# Substitutions in a nanobody against a Reticulomyxa filosa protein

A tryptophan on one of the target's helices marks the binding site, with hydrophobic residues, an arginine and several acidic side chains nearby. The target is a reverse transcriptase zinc-binding domain-containing protein from Reticulomyxa filosa, possibly one domain of it, and the binder is a 113-residue nanobody. All structures and binding outcomes here are computed, and none comes from an experiment.

Target sequence: MGVQSFEKIVMHSLTFSERRIICRLITGKVGLNDYLYNIQKSESPDCIWCEEEEHVENFLIECLKYQDLSRYWWTNVQKLLPDINILSLSMKYSIIGDRTWKPDIRIKVVKAAAKFVVDTKRKI

Starting nanobody: DVQLVESGGGLVQPGGSLRLSCAASESDFQFYNWAWYRQGPGEQRELVAVIYFNGITKYADSVKGRFTISRDNAKNMVYLLMSNLRPEDTAVYYCNRRGGGPWGQGTQVTVSS

Here is the predicted structure of the unmutated complex.
């Protein structure tokens, strides 16, 4: 009951655009070449900048094109969570946060992931 | 600008091992992805290994299973443990942020009997 209430509180604090972004990142049904190739909407599953499959993890962390934006994103997450080693966070928790965090901190973490996507100018 | 100092190279026999070190003067070291590159005689510089800030590592096919990249964020250090070295591993080895930038002097690795 209380755990589900926290999830609803976090999601209700997001705009429609932010929720759409978060949902697409979590499901992997996202406008990146790995998914688009699998549904026959792209000629290659690969990122054109780094010669690796363009899946969510590549887009968020590995891609040369976005690595400066990714670094700024993760720097901000570390400021929000000074006592946590963010290098050990799973990709899921990096996107939607951990349900054990204070709701206002979790909301800020989730919004930071959405802002990264917006800042890339990438339609996903 | 980042300053990079590679060390640990040397002359080693085939099948031998070396551990390369890279000291990076980068204030946000922990949020960069780091990599080792190498350049053999008459060749272009090529990516050897990458370590991402979340700890994921990736390797060129030619070194997979033989080399291990690691990082120490407290010391701003990147390492490359090279095992079972072959003559074709002979090169100058460079570290840098993934994607490159200003380069250090590199460290020479020579694998020869």

Numbering is sequential along each chain, with no antibody scheme applied. Initially, the nanobody's Phe31 (CDR1) and Phe53 (CDR2) both lie against that tryptophan, target Trp74. CDR2 also reaches target Glu52, Glu57 and Glu62, while CDR3 meets Leu64 and Gln67. Substituted residues always belong to the nanobody, and their contact partners to the target. Each candidate is built on, and compared with, the best design so far.

## Phe31→Trp, Tyr32→Met, Lys58→Tyr

Predicted affinity is much lower with these substitutions. Phe31 originally sits among target Arg71, Trp74, Thr75, Gln78 and Ile86, and Tyr32 rests on Arg71. In CDR2, Lys58 forms salt bridges with target Glu52 and Glu62, which neutral tyrosine cannot replace. The candidate has no reliable pose, so its own contacts are unknown.

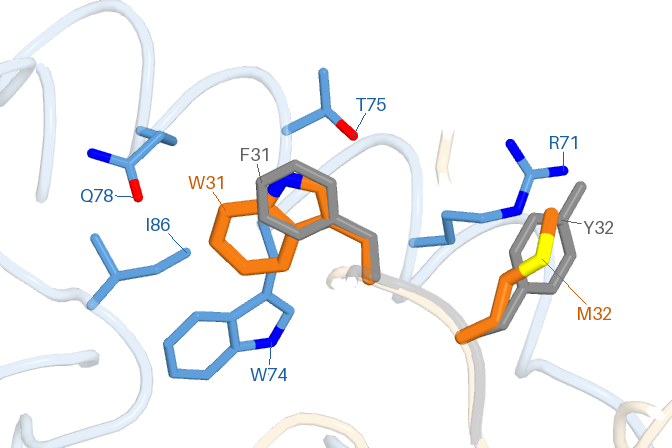
Phe31→Trp and Tyr32→Met are overlaid on the earlier pose near target Arg71 and Trp74, with old side chains gray, new ones orange and target residues blue. Only one of the repeated predictions is pictured each time, with dashes for its possible hydrogen bonds; some don't hold up in repeat predictions, and the text doesn't count them.

## Tyr32→Val, Ile56→Val, Arg98→Gly

The modelled interaction gets far weaker. Both valines shorten contacting side chains, one at target Arg71 and one at Glu57. Arg98 in CDR3 lies against target Leu64 and hydrogen-bonds through its backbone to Gln67. Glycine removes its side chain and may loosen the loop, but no dependable pose tests this.

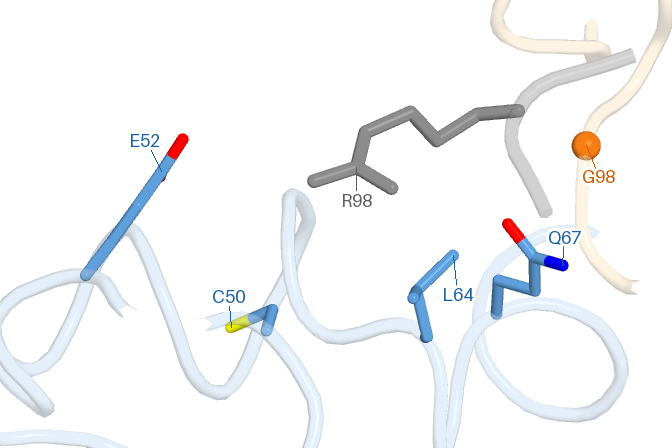
Arg98→Gly is placed on the earlier pose beside target Leu64 and Gln67.

## Phe31→Asn, Tyr52→Leu, Ile56→Tyr

By the model, this candidate is much less likely to bind. Small, polar asparagine probably covers less of target Trp74 and Ile86 than Phe31 does. The CDR2 substitutions also remove a ring from target Ile61 and Glu62 and add one near Glu57. The placement is too uncertain to separate these effects.

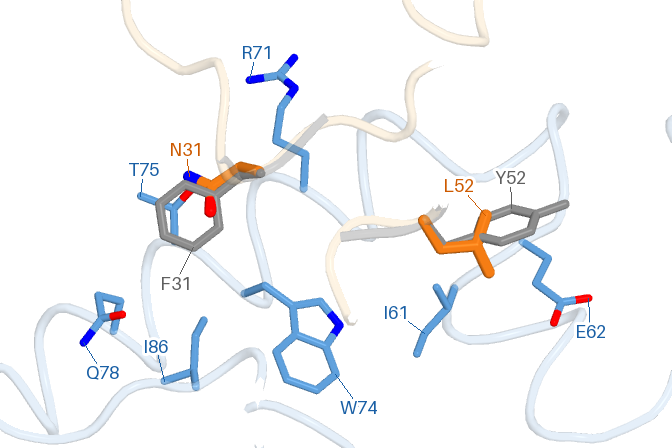
Phe31→Asn and Tyr52→Leu are superposed on the earlier pose near target Ile61, Glu62 and Trp74.

## Asp28→Trp, Phe53→Val, Asn54→Leu

Predicted affinity falls sharply. Asp28 in CDR1 only grazes target Arg71, but Phe53 spans Ile61, Trp74 and Leu87, a hydrophobic surface that valine may be too short to cover. Leucine also cannot reproduce Asn54's hydrogen bond to target Glu57. No clear binding arrangement emerges.

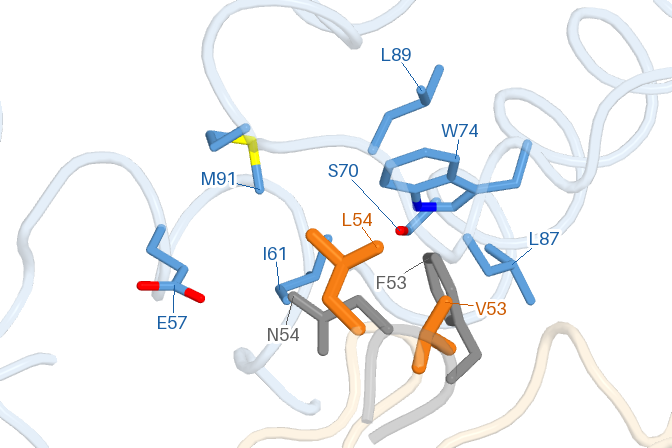
Asn54→Leu and Phe53→Val appear with target Glu57, Ile61, Trp74 and Leu87.

## Tyr52→Asn, Asn54→Tyr, Gly99→Asn

The modelled interaction gets stronger, and all three substitutions are carried forward. Tyr54 gives up asparagine's contacts with target Glu57 and Ile61 to lie against Trp74, Leu87 and Met91 and hydrogen-bond to the Leu89 backbone. A ring with a polar tip plausibly suits this hydrophobic patch edged by backbone. Asn52 replaces packing on target Ile61 and Glu62 with a hydrogen bond to Glu62.

In CDR3, where Gly99 only brushes target Leu64, Asn99 packs against Gln67, bonds to it through the backbone and hydrogen-bonds to Asp68. Elsewhere, Asp28 gains a salt bridge to target Arg71, while Ile56 leaves Glu57 and Arg98 loses its bond to Gln67. No single substitution can be given the credit.

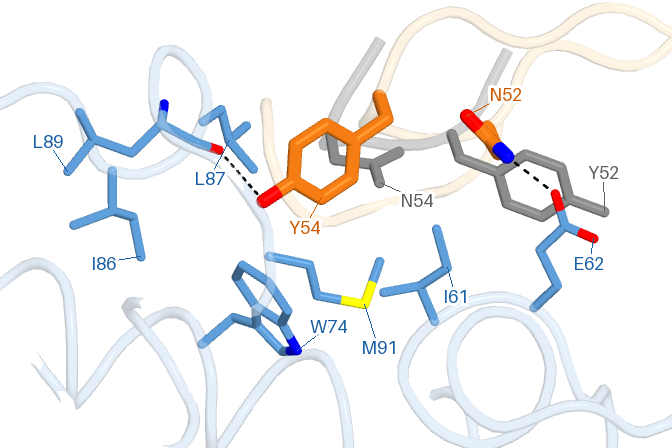
Asn54→Tyr and Tyr52→Asn are shown with target Glu62, Trp74, Leu87, Leu89 and Met91.

## Tyr54→Lys, Ile56→Lys

This pair makes binding less likely, by the model, and leaves the pose unresolved. Ile56 has no stable contact to lose at this stage. The likelier cost is at position 54, where a charged chain replaces the ring against target Trp74, Leu87 and Met91.

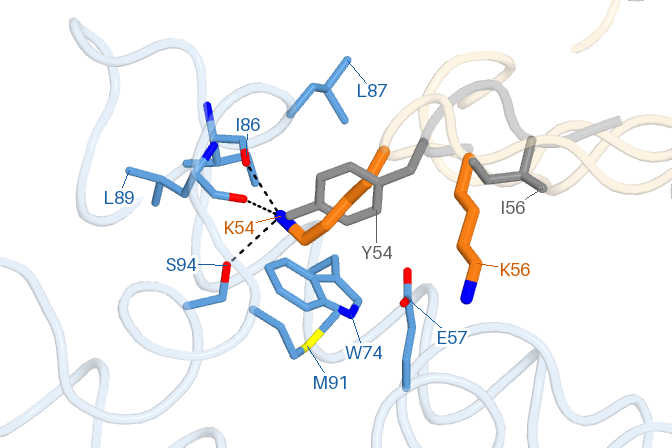
Tyr54→Lys and Ile56→Lys are drawn with target Glu57, Trp74, Leu87 and Met91.

## Phe31→Glu, Asn99→Asp

Predicted affinity is far lower, with no settled pose. Glutamate could in principle pair with target Arg71, but it removes the ring that touches Trp74, Ile86 and now Leu87. Aspartate turns Asn99's neutral, hydrogen-bonding amide into a negative charge that may repel target Asp68.

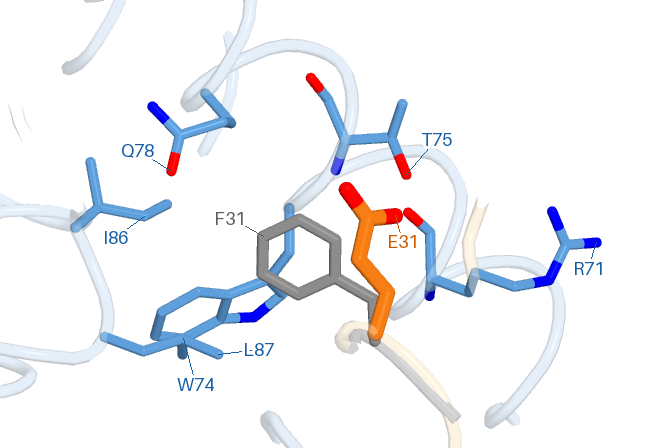
Phe31→Glu is overlaid on the earlier pose among target Arg71, Trp74, Ile86 and Leu87.

## Phe31→Val, Tyr32→Asn, Tyr54→Asn

The modelled interaction weakens greatly, and the nanobody cannot be placed reliably. Three rings go at once: Phe31 and Tyr54 from around target Trp74 and Leu87, and Tyr32 from Arg71, to which it now also hydrogen-bonds. The smaller replacements probably leave much of this surface uncovered.

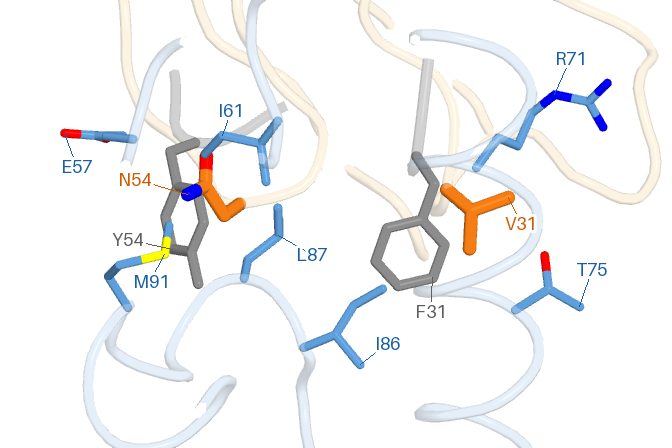
Tyr54→Asn and Phe31→Val appear with target Arg71, Ile86, Leu87 and Met91.

## Tyr32→Val, Lys58→Arg

This candidate is more likely to bind, by the model, and becomes the best design so far. Val32 still packs against target Arg71 but loses tyrosine's hydrogen bond. Arg58 keeps lysine's packing on target Glu52 and its salt bridges to Glu52 and Glu62, with a broader charged group that may suit the two carboxylates.

The nanobody's Glu26 gains a salt bridge to target Arg71, although its Arg97 also comes close to that like charge. Val32 appeared in an earlier unsuccessful candidate, which suggests that its companions there, or the different background, caused that loss.

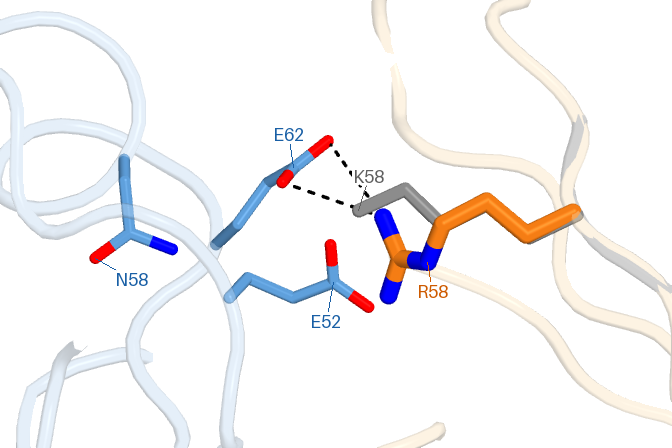
Lys58→Arg is shown with target Glu52, Asn58 and Glu62.

## Phe31→Tyr, Val32→Glu, Phe53→Trp

Predicted affinity drops steeply. Positions 31 and 53 stay aromatic, but an added hydroxyl or a larger ring may fit poorly around target Trp74 and Leu87. Glu32 offers a complementary charge to target Arg71, though without a trustworthy pose there is no evidence that they pair.

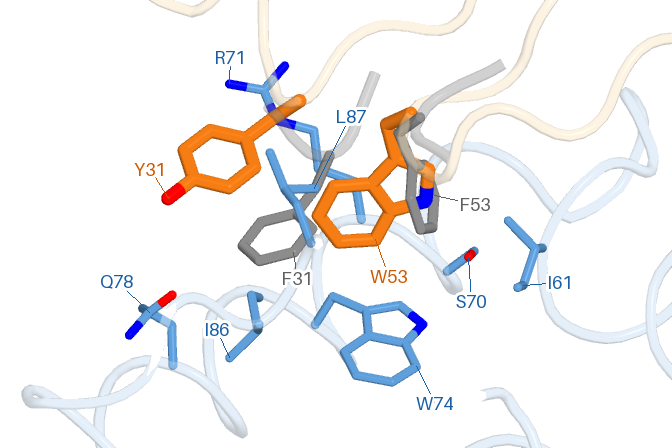
Phe31→Tyr and Phe53→Trp are drawn with target Ile61, Arg71, Trp74 and Leu87.

## Val32→Thr, Tyr54→Val

The modelled interaction is much weaker and its geometry uncertain. Threonine roughly preserves valine's shape beside target Arg71 while adding polarity. The larger change is Val54, which is hydrophobic but probably lacks tyrosine's reach across target Trp74, Leu87 and Met91.

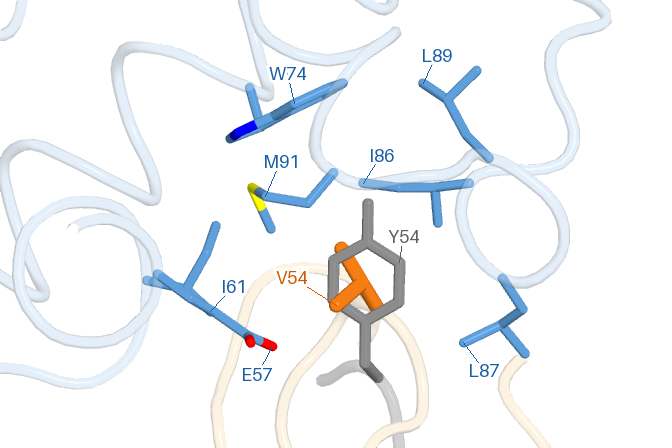
Tyr54→Val appears with target Trp74, Leu87 and Met91.

## Asn52→Tyr, Phe53→Val, Arg98→Tyr

Binding becomes far less likely, by the model. Restoring Tyr52 removes the amide bonded to target Glu62, and Val53 again takes a ring away from Ile61, Trp74 and Leu87. Tyr98 replaces the flexible chain lying on target Leu64. No well-defined pose shows which matters most.

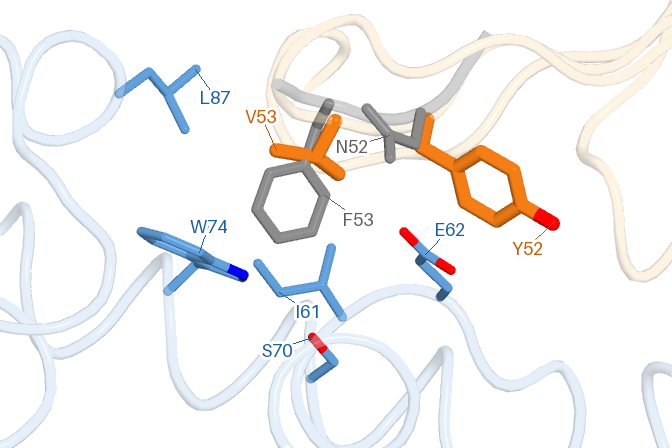
Phe53→Val and Asn52→Tyr are shown with target Ile61, Glu62, Trp74 and Leu87.

## Val32→Leu, Asn52→Ser, Arg98→Met

Predicted affinity is much lower, and the pose is undetermined. Leucine and methionine could plausibly keep the packing on target Arg71 and Leu64, so those contacts do not readily explain the loss. Serine may fall short of target Glu62, and methionine removes a positive charge from an acidic neighborhood.

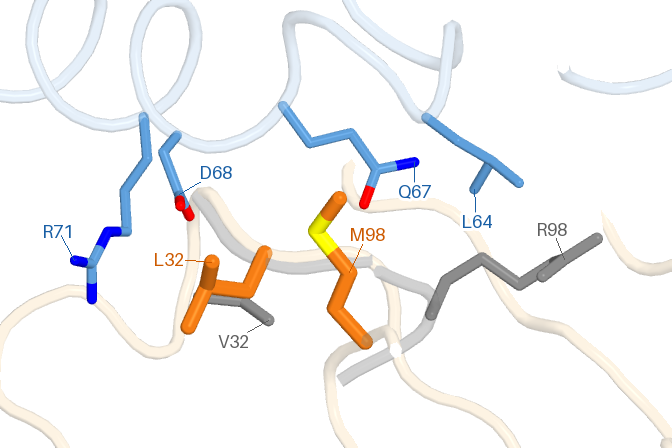
Arg98→Met and Val32→Leu are placed on the earlier pose near target Leu64, Asp68 and Arg71.

## Val32→Trp, Tyr54→Met, Arg98→Ser

These substitutions weaken the modelled interaction substantially, leaving no credible pose. Tryptophan may crowd target Arg71, and serine offers little surface to Leu64. Met54 suits the nonpolar character of target Trp74, Leu87 and Met91 but lacks tyrosine's flat face.

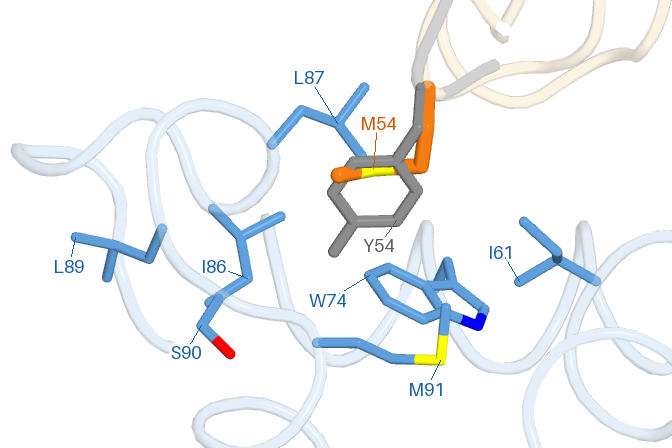
Tyr54→Met is superposed on the earlier pose beside target Trp74, Leu87 and Met91.

## Phe53→Leu, Tyr54→Ile, Arg58→Phe

By the model, the candidate is far less likely to bind and finds no consistent placement. Both CDR2 rings against target Trp74 and Leu87 become smaller aliphatic groups, which probably pack less fully. Phe58 also removes the charge needed for salt bridges to target Glu52 and Glu62.

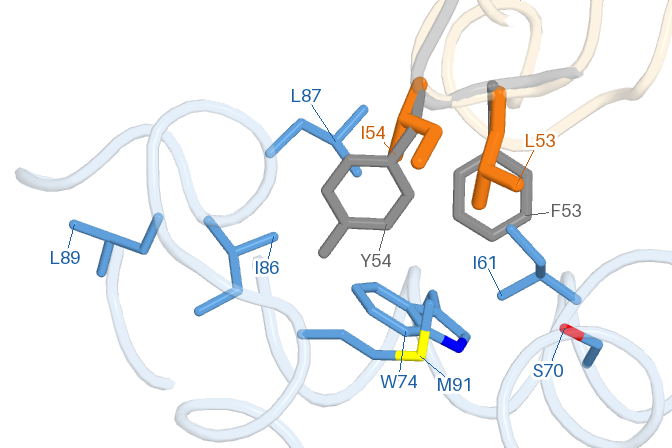
Tyr54→Ile and Phe53→Leu are overlaid on the earlier pose near target Ile61, Trp74, Leu87 and Met91.

## Arg98→Asn, Asn99→Thr

Predicted affinity is far lower with this CDR3 pair. Asn98 shortens and neutralizes the chain on target Leu64. Branched Thr99 may miss target Asp68 or disturb the backbone bond to Gln67, but the pose is too doubtful to tell.

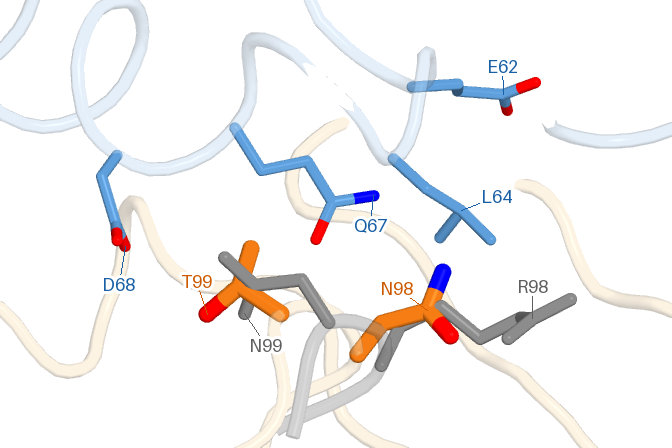
Asn99→Thr and Arg98→Asn are placed on the earlier pose beside target Leu64, Gln67 and Asp68.

## Gly55→Leu, Ile56→Lys, Gly101→Lys

The modelled interaction gets stronger, and all three substitutions are kept. Positions 55 in CDR2 and 101 in CDR3 make no lasting contact before or after. Lys56, unlike isoleucine at this stage, lightly touches target Glu57 and Glu62. Direct contacts explain little here, although added positive charge near acidic residues, or altered loop shape, may help. This result also points to Lys54 as the likelier liability in the earlier lysine pair.

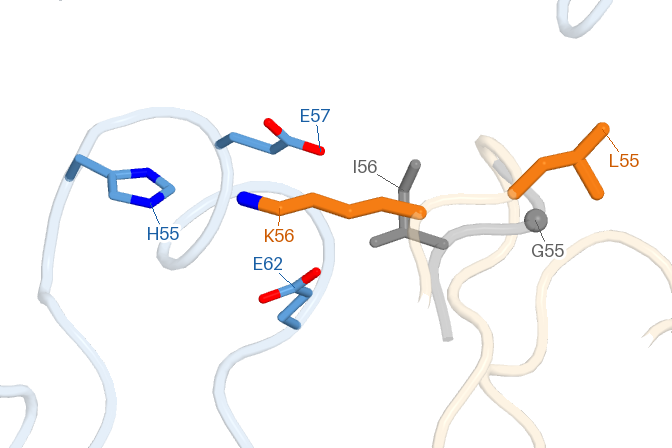
Ile56→Lys and Gly55→Leu appear with target His55, Glu57 and Glu62.

## The resulting design

The best design overall carries Tyr32→Val, Tyr52→Asn, Asn54→Tyr, Gly55→Leu, Ile56→Lys, Lys58→Arg, Gly99→Asn and Gly101→Lys. Its predicted affinity is much higher than that of the starting nanobody, and confidence in its interface is moderate.

Final nanobody: DVQLVESGGGLVQPGGSLRLSCAASESDFQFVNWAWYRQGPGEQRELVAVINFYLKTRYADSVKGRFTISRDNAKNMVYLLMSNLRPEDTAVYYCNRRNGKPWGQGTQVTVSS

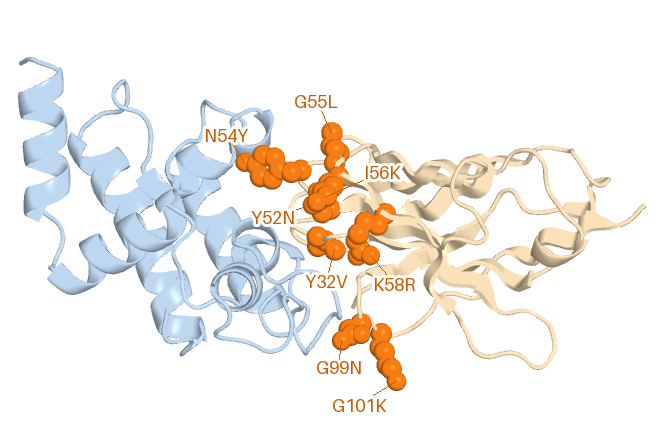
The whole final complex shows the target in pale blue, the nanobody in pale orange and side chains that differ from the start as orange spheres.

## What the predictions favor at this site

The predictions favor an aromatic core of nanobody Phe31, Phe53 and Tyr54, all against target Trp74 and Leu87. In the final model, Tyr54 also reaches target Ile61 and Met91 and hydrogen-bonds to the backbone of Ile86 and Leu89.

Around this core, they favor polar groups matched to the target. Nanobody Asn33 bonds to the Ile61 backbone and Asn52 to Glu62. Nanobody Glu26, Arg58 and Arg97 form salt bridges with target Arg71, Glu52 and Asp68, respectively. Long, basic Arg98 lies on target Leu64 and regains its backbone bond to Gln67. Val32 and Asn99 are retained, though neither is a clear contact in the final model.

The changes to avoid are shrinking, enlarging or charging the core rings, removing the positive charge at 58, and replacing Arg98, since every candidate that does so has lower predicted affinity. Because substitutions always come in groups, these preferences remain inferences about individual positions.